The target was the sensory transduction regulator from Deinococcus.

Target sequence: MRRPHAPARAQPGDPLGAALEAQGFTVQDEPGLGRRFAFEGGTYYLVSAEGDETFYHLLYPNFWELESDEEYVRALYACDAVNREAKLVKLHTAENDVWAGVESLHETPAAFAAQVPRYLSYLQESVRAFRDVMLAAAEDLAEAGA

Starting minibinder: SPPPTPTQVEIAYTALEFLQKELAEAKSPEEREEAVEIYRKLLDFMGALRNKAIAEEWERLRNAQ

All structures and binding outcomes described here were computed predictions, not measurements.

## Mutant 1

The mutations p.Gln20Glu + p.Phe45His improved predicted binding over the starting design. On binder helix 2, Phe45 had lain against target Tyr77, Ala136, Ala137 and Asp140. Histidine met Ala137, Asp140 and Leu141 and added a hydrogen bond to Asp140, so a polar ring probably suited this partly acidic patch. Binder position 20, on helix 1, made no lasting contact in either form, though its contribution was not isolated. This mutant became the template, the base for further mutations.

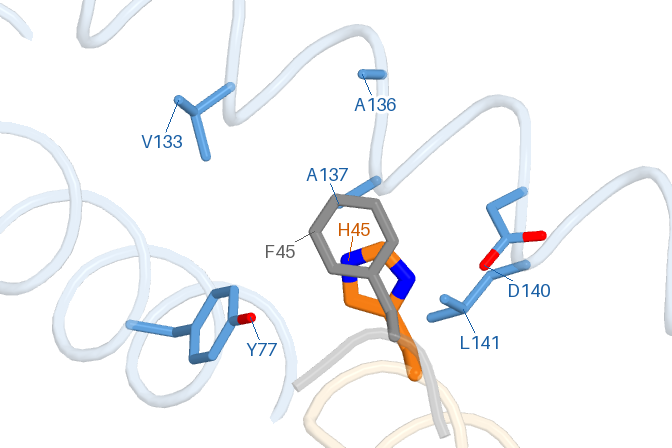
The p.Phe45His site, with the old side chain gray, the new one orange, and target residues including Tyr77, Ala137, Asp140 and Leu141 blue. The close-ups each come from a single predicted structure, whose polar contacts are dashed; the text goes by what most predictions agree on, which may be fewer bonds.

## Mutant 2

With p.Lys21Arg + p.Tyr39Arg + p.Lys41His, the design ranked far worse than the template. Lys21 on binder helix 1 had formed a salt bridge with target Asp69. On helix 2, Tyr39 had grazed target Asp69 and Glu70, and Lys41 had rested on target Ala144. Although arginine can pair with acidic residues, the mutant could not be placed reliably, leaving its contacts unknown.

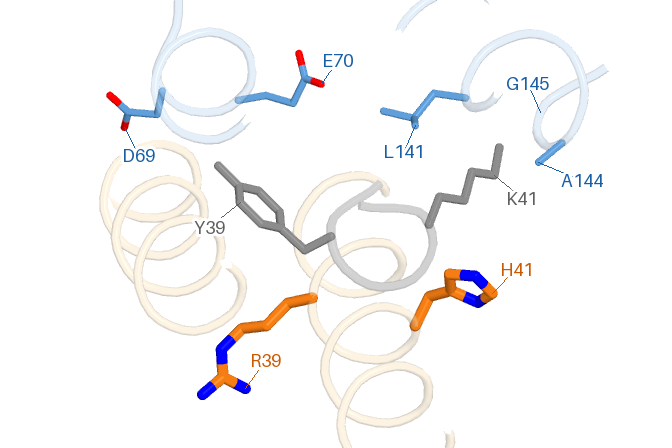
Mutations p.Tyr39Arg + p.Lys41His overlaid on the template's pose, with target Asp69, Glu70 and Ala144.

## Mutant 3

Predicted binding was greatly reduced by p.Lys21Phe + p.His45Lys. No dependable complex emerged. Phenylalanine could not keep the salt bridge to target Asp69, and a flexible lysine may have been a poor substitute for the ring beside target Asp140, despite its complementary charge.

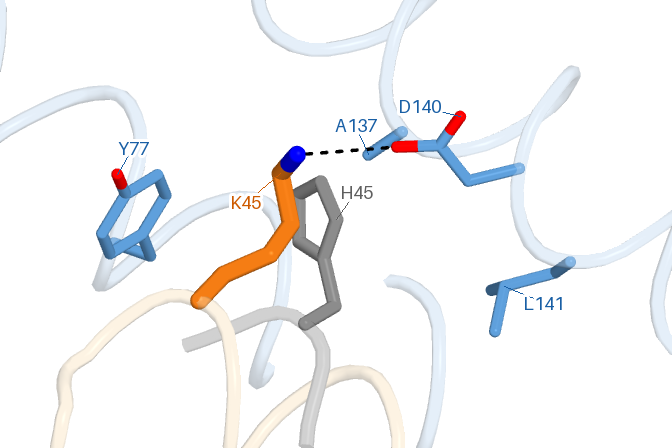
The p.His45Lys site with target Tyr77, Ala137, Asp140 and Leu141.

## Mutant 4

The pair p.Thr5Gln + p.Thr14Trp was predicted to be very harmful. Thr5, in a binder loop, had only brushed target Arg84, as Thr14 on helix 1 had brushed target Val73 and Leu76. Tryptophan may have been too bulky there, but the mutant's placement was too uncertain to tell.

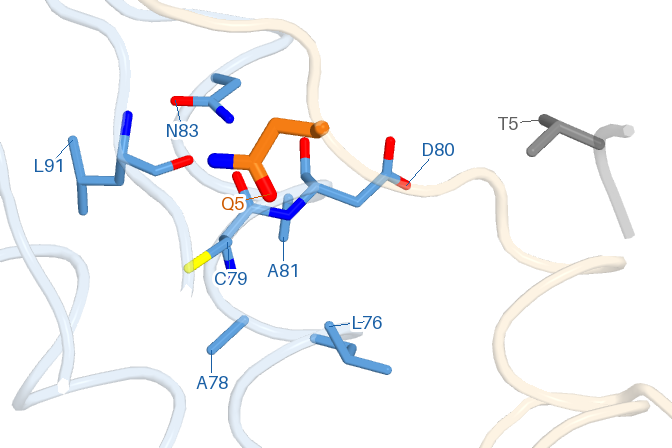
Mutation p.Thr5Gln overlaid on the template's pose, with target Leu76, Asp80 and Asn83.

## Mutant 5

Introducing p.Ala15Asn + p.Glu22Lys + p.His45Phe sharply reduced predicted binding. The binder had no convincing position on the target. On helix 1, its Ala15 had sat against target Val73, a nonpolar neighbor that may not suit asparagine, while its Glu22 had lacked a steady partner. Restoring phenylalanine also removed the group that hydrogen-bonded to target Asp140.

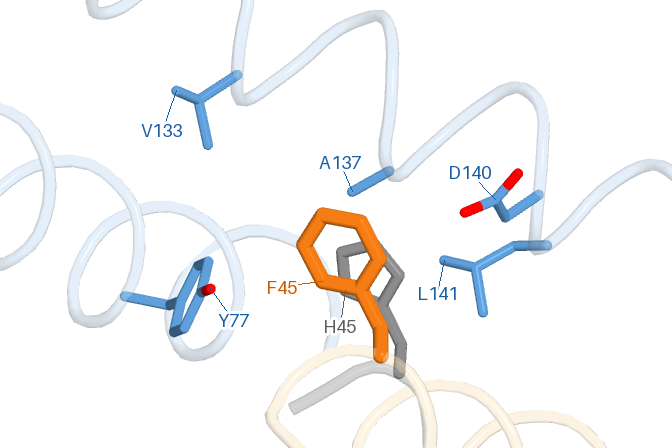
The p.His45Phe site with target Tyr77, Val133, Ala137 and Asp140.

## Mutant 6

The combination p.Thr7Asn + p.Ile11Tyr + p.His45Phe ranked far worse. On binder helix 1, Asn7 hydrogen-bonded to target Asp80 where threonine had simply packed, and Tyr11 extended isoleucine's contact with target Leu76 to Tyr77 and Asp80. Binder Phe45 returned to target Tyr77, Ala136 and Ala137, giving up Leu141 and the hydrogen bond to Asp140. That loss may have outweighed the new contacts, although these were not necessarily favorable themselves.

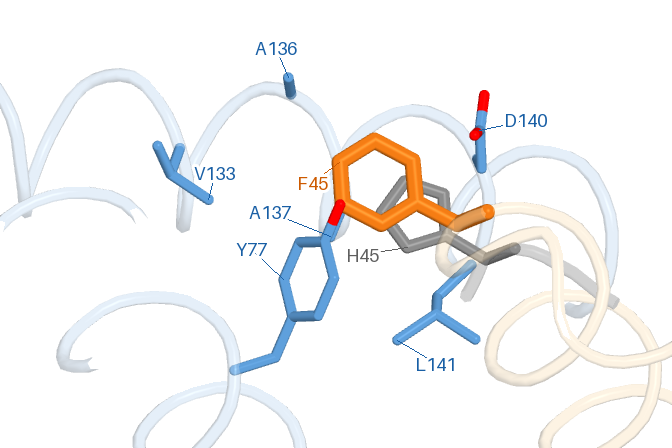
The p.His45Phe site with target Tyr77, Ala136, Ala137 and Asp140.

## Mutant 7

Together, p.Ile11Leu + p.Leu42Phe were predicted to be strongly harmful. Binder Ile11 had contacted target Leu76, and Leu42 on helix 2 had nestled against target Val73 and Arg74. Both replacements were hydrophobic, suggesting that shape mattered at one or both sites, but there was no trustworthy model to confirm this.

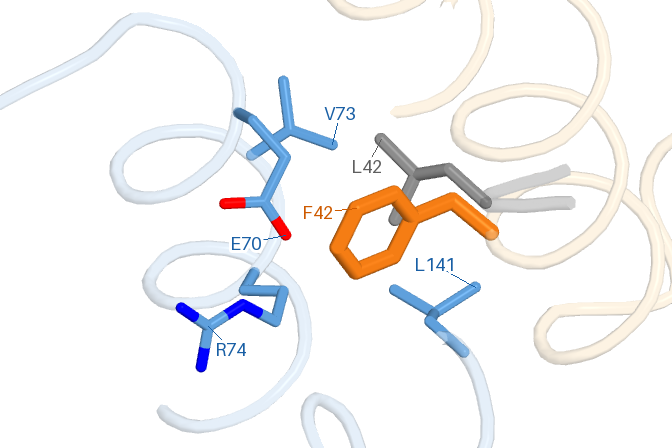
The p.Leu42Phe site with target Glu70, Val73, Arg74 and Leu141.

## Mutant 8

With p.Phe18Leu + p.Lys41Ala, predicted binding was much reduced. Phe18 on binder helix 1 had covered target Asp69, Tyr72 and Val73, whereas leucine retained only Asp69. Binder Ala41 scarcely reached target Leu141 and Ala144, where lysine had leaned on Ala144. Both sites lost packing, so neither could be blamed alone.

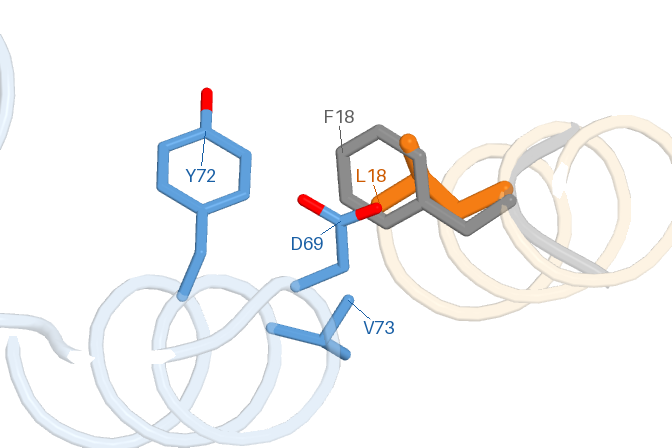
The p.Phe18Leu site with target Asp69, Tyr72 and Val73.

## Mutant 9

The mutant carrying p.Tyr39Arg + p.His45Ser ranked far below the template. Its binding arrangement was unresolved. Serine was probably too short to replace histidine against target Ala137, Asp140 and Leu141, and offering arginine near target Asp69 and Glu70 again brought no evident benefit.

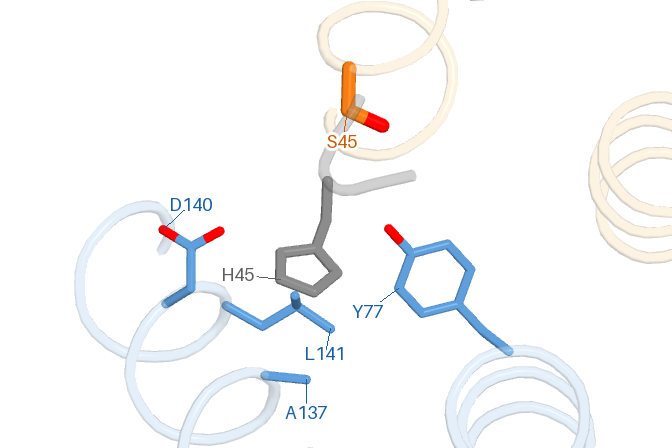
Mutation p.His45Ser overlaid on the template's pose, with target Ala137, Asp140 and Leu141.

## Mutant 10

Combining p.Lys21Met + p.Leu23Ile + p.His45Phe greatly reduced predicted binding. Leu23 on binder helix 1 had made no regular target contact, but the other mutations removed the charge facing target Asp69 and the hydrogen-bonding group facing target Asp140. Those losses could explain why no reliable complex was obtained.

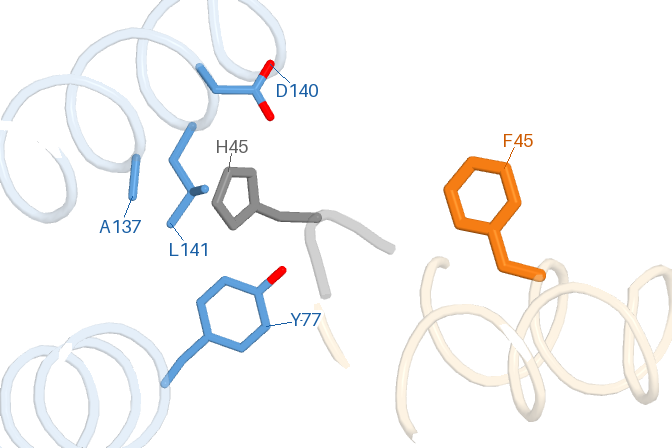
Mutation p.His45Phe overlaid on the template's pose, with target Tyr77, Ala137 and Asp140.

## Mutant 11

The mutations p.Ile38Asn + p.His45Ile were predicted to be highly harmful. Ile38 on binder helix 2 had lightly touched target Glu70. The new contacts could not be read with confidence, but a branched, nonpolar side chain at binder position 45 had no means of hydrogen-bonding to target Asp140.

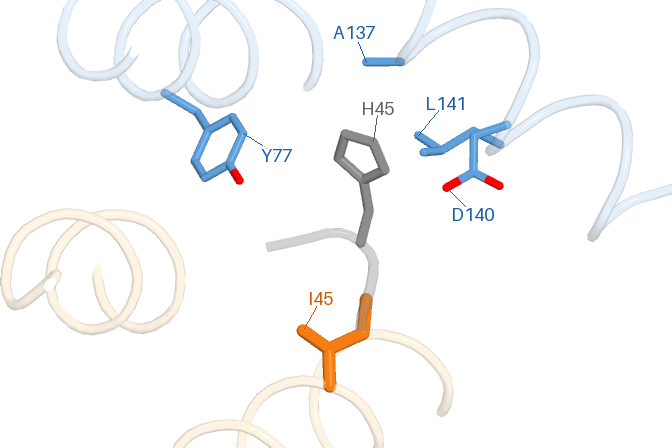
Mutation p.His45Ile overlaid on the template's pose, with target Ala137, Asp140 and Leu141.

## Mutant 12

With p.Gln8Glu + p.His45Tyr + p.Ala55Tyr, the design ranked far worse. Its position on the target was uncertain. Gln8 on binder helix 1 had rested against target Tyr77, while Ala55 on helix 3 had no consistent contact. Added negative charge may have suited the acidic surface poorly, and tyrosine may have been too long to reproduce histidine's bond to target Asp140.

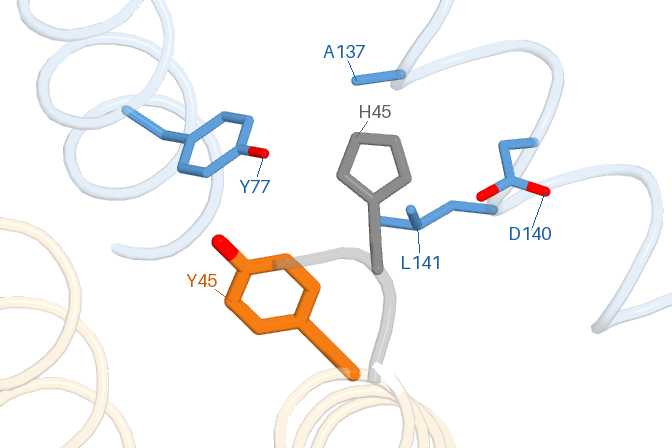
Mutation p.His45Tyr overlaid on the template's pose, with target Tyr77, Asp140 and Leu141.

## Mutant 13

The pair p.Leu42His + p.Met46Ser reduced predicted binding. On binder helix 2, His42 kept leucine's contacts with target Val73 and Arg74, added Glu70 and Tyr77, and hydrogen-bonded to Glu70. Binder Ser46 hydrogen-bonded to target Tyr77 but lost methionine's contact with Val73.

Elsewhere, binder Ile11 and Thr14 gained packing on target Tyr77 and Leu76, respectively. However, binder Gln8 left target Tyr77, and binder His45 lost both target Ala137 and its bond to Asp140. The new hydrogen bonds apparently did not repay the disturbance.

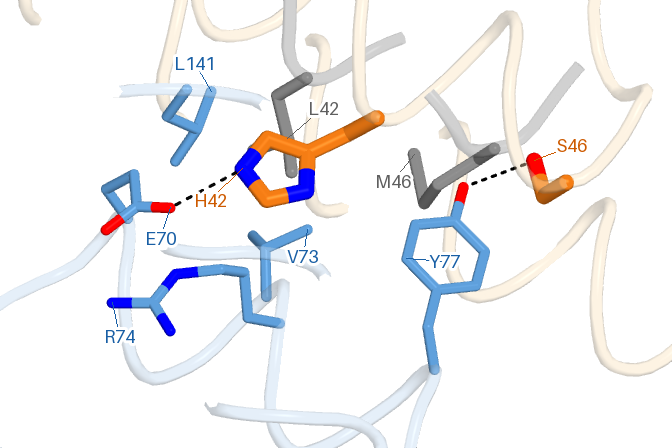
Mutations p.Leu42His + p.Met46Ser with target Glu70, Val73, Arg74 and Tyr77.

## Mutant 14

Together, p.Tyr39Trp + p.Leu49Phe were predicted to be helpful. Where tyrosine had only skimmed target Asp69 and Glu70, tryptophan packed against both and against Val73, suggesting that its larger ring filled spare room. Binder loop position 49 had no steady contact before or after, though an indirect effect remained possible. Binder Ile11 and His45 also gained contact with target Tyr77, while binder Ala15 and Met46 lost target Val73. Both mutations entered the template.

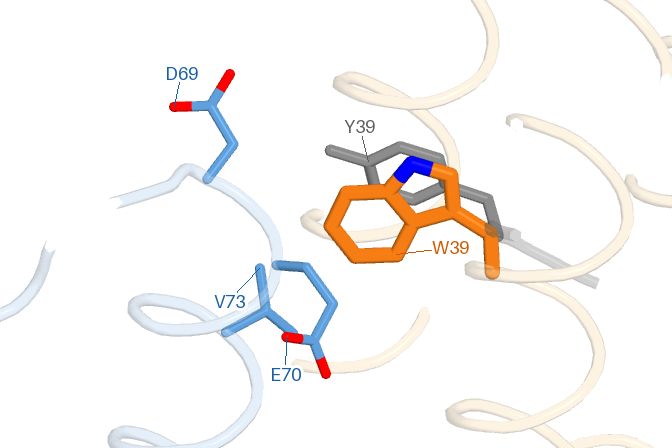
The p.Tyr39Trp site with target Asp69, Glu70 and Val73.

## Mutant 15

The combination p.Thr5Lys + p.Phe18Val + p.Leu42Gln ranked far worse than the updated template. No credible arrangement was found. Binder Thr5 had grazed target Asp80 and Arg84, and binder Phe18 had covered target Asp69, Tyr72 and Val73. Binder Leu42 had fitted against target Glu70, Val73 and Arg74, so making it polar was one plausible cause.

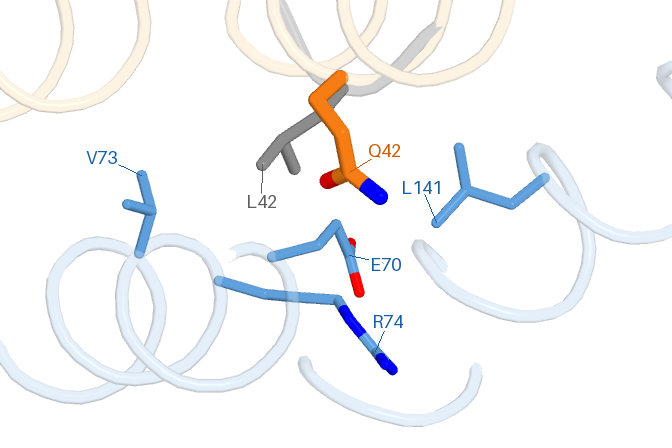
Mutation p.Leu42Gln overlaid on the template's pose, with target Glu70, Val73 and Arg74.

## Mutant 16

With p.Pro6Glu + p.Ala12Met + p.Phe18Ser, all on binder helix 1, predicted binding improved. Positions 6 and 12 had no lasting target contact in either form, and Ser18 traded the ring's packing for faint contact with target Asp69 and Val73. Target Leu141 exchanged binder Lys41 for His45, which left target Tyr77. These contacts did not explain the gain, but the result showed that Phe18 was dispensable in this setting. The mutant became the template.

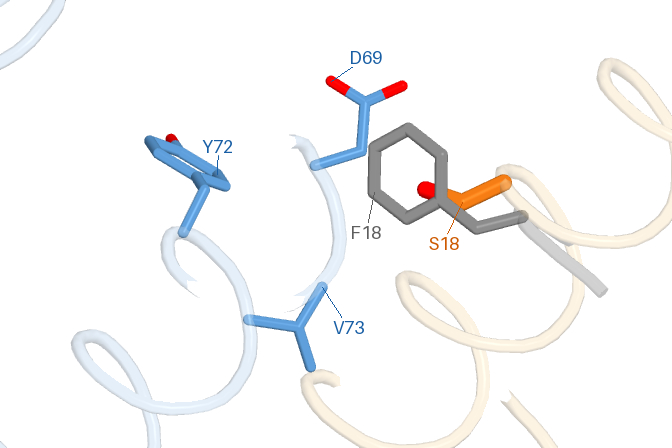
The p.Phe18Ser site with target Asp69, Tyr72 and Val73.

## Mutant 17

Introducing p.Lys21Val + p.His45Glu severely reduced predicted binding. The complex could not be modelled with confidence. Valine could not form the salt bridge to target Asp69, and glutamate would probably have been repelled by target Asp140.

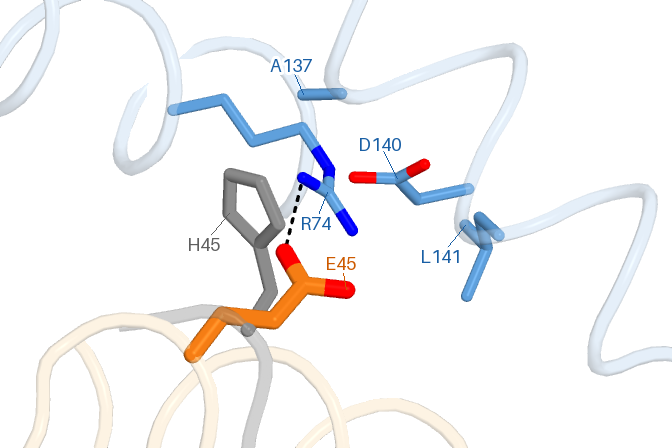
The p.His45Glu site with target Arg74, Ala137, Asp140 and Leu141.

## What the predictions favored

Mutant 16 was the best design overall and ranked far better than the start, with a confidently predicted interface. It carried p.Pro6Glu + p.Ala12Met + p.Phe18Ser + p.Gln20Glu + p.Tyr39Trp + p.Phe45His + p.Leu49Phe.

Final sequence: SPPPTETQVEIMYTALESLEKELAEAKSPEEREEAVEIWRKLLDHMGAFRNKAIAEEWERLRNAQ

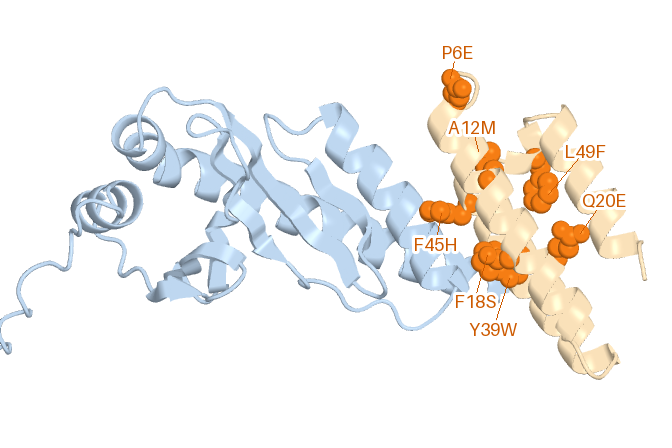
The whole final complex, with the target pale blue, the binder pale orange, and side chains that differ from the start as orange spheres.

On binder helix 2, the predictions favored a compact, hydrogen-bonding ring, His45, against target Ala137, Asp140 and Leu141, and a large aromatic, Trp39, over target Asp69, Glu70 and Val73. They also favored retaining aliphatic Leu42 against target Glu70, Val73 and Arg74, and nonpolar Met46 against target Val73 and Tyr77, with a backbone hydrogen bond to the latter. Binder Ile38 and Lys41 added packing on target Glu70 and Ala144, respectively.

On helix 1, the favored design kept Thr7 on target Asp80, Gln8 on target Tyr77, and hydrophobic Ile11 on target Leu76 and Tyr77. Positively charged binder Lys21 paired with target Asp69, although binder Glu22 left a like charge nearby. Binder position 18 did not need a ring.

The predictions disfavored mutants that replaced binder His45, Lys21 or Lys41, made position 42 aromatic or polar, or put arginine at position 39. Because every mutant combined mutations, these preferences were inferences from recurring patterns. Overall, the modelled target favored close nonpolar packing around its Val73 and Tyr77, flanked by polar partners for its Asp69 and Asp140.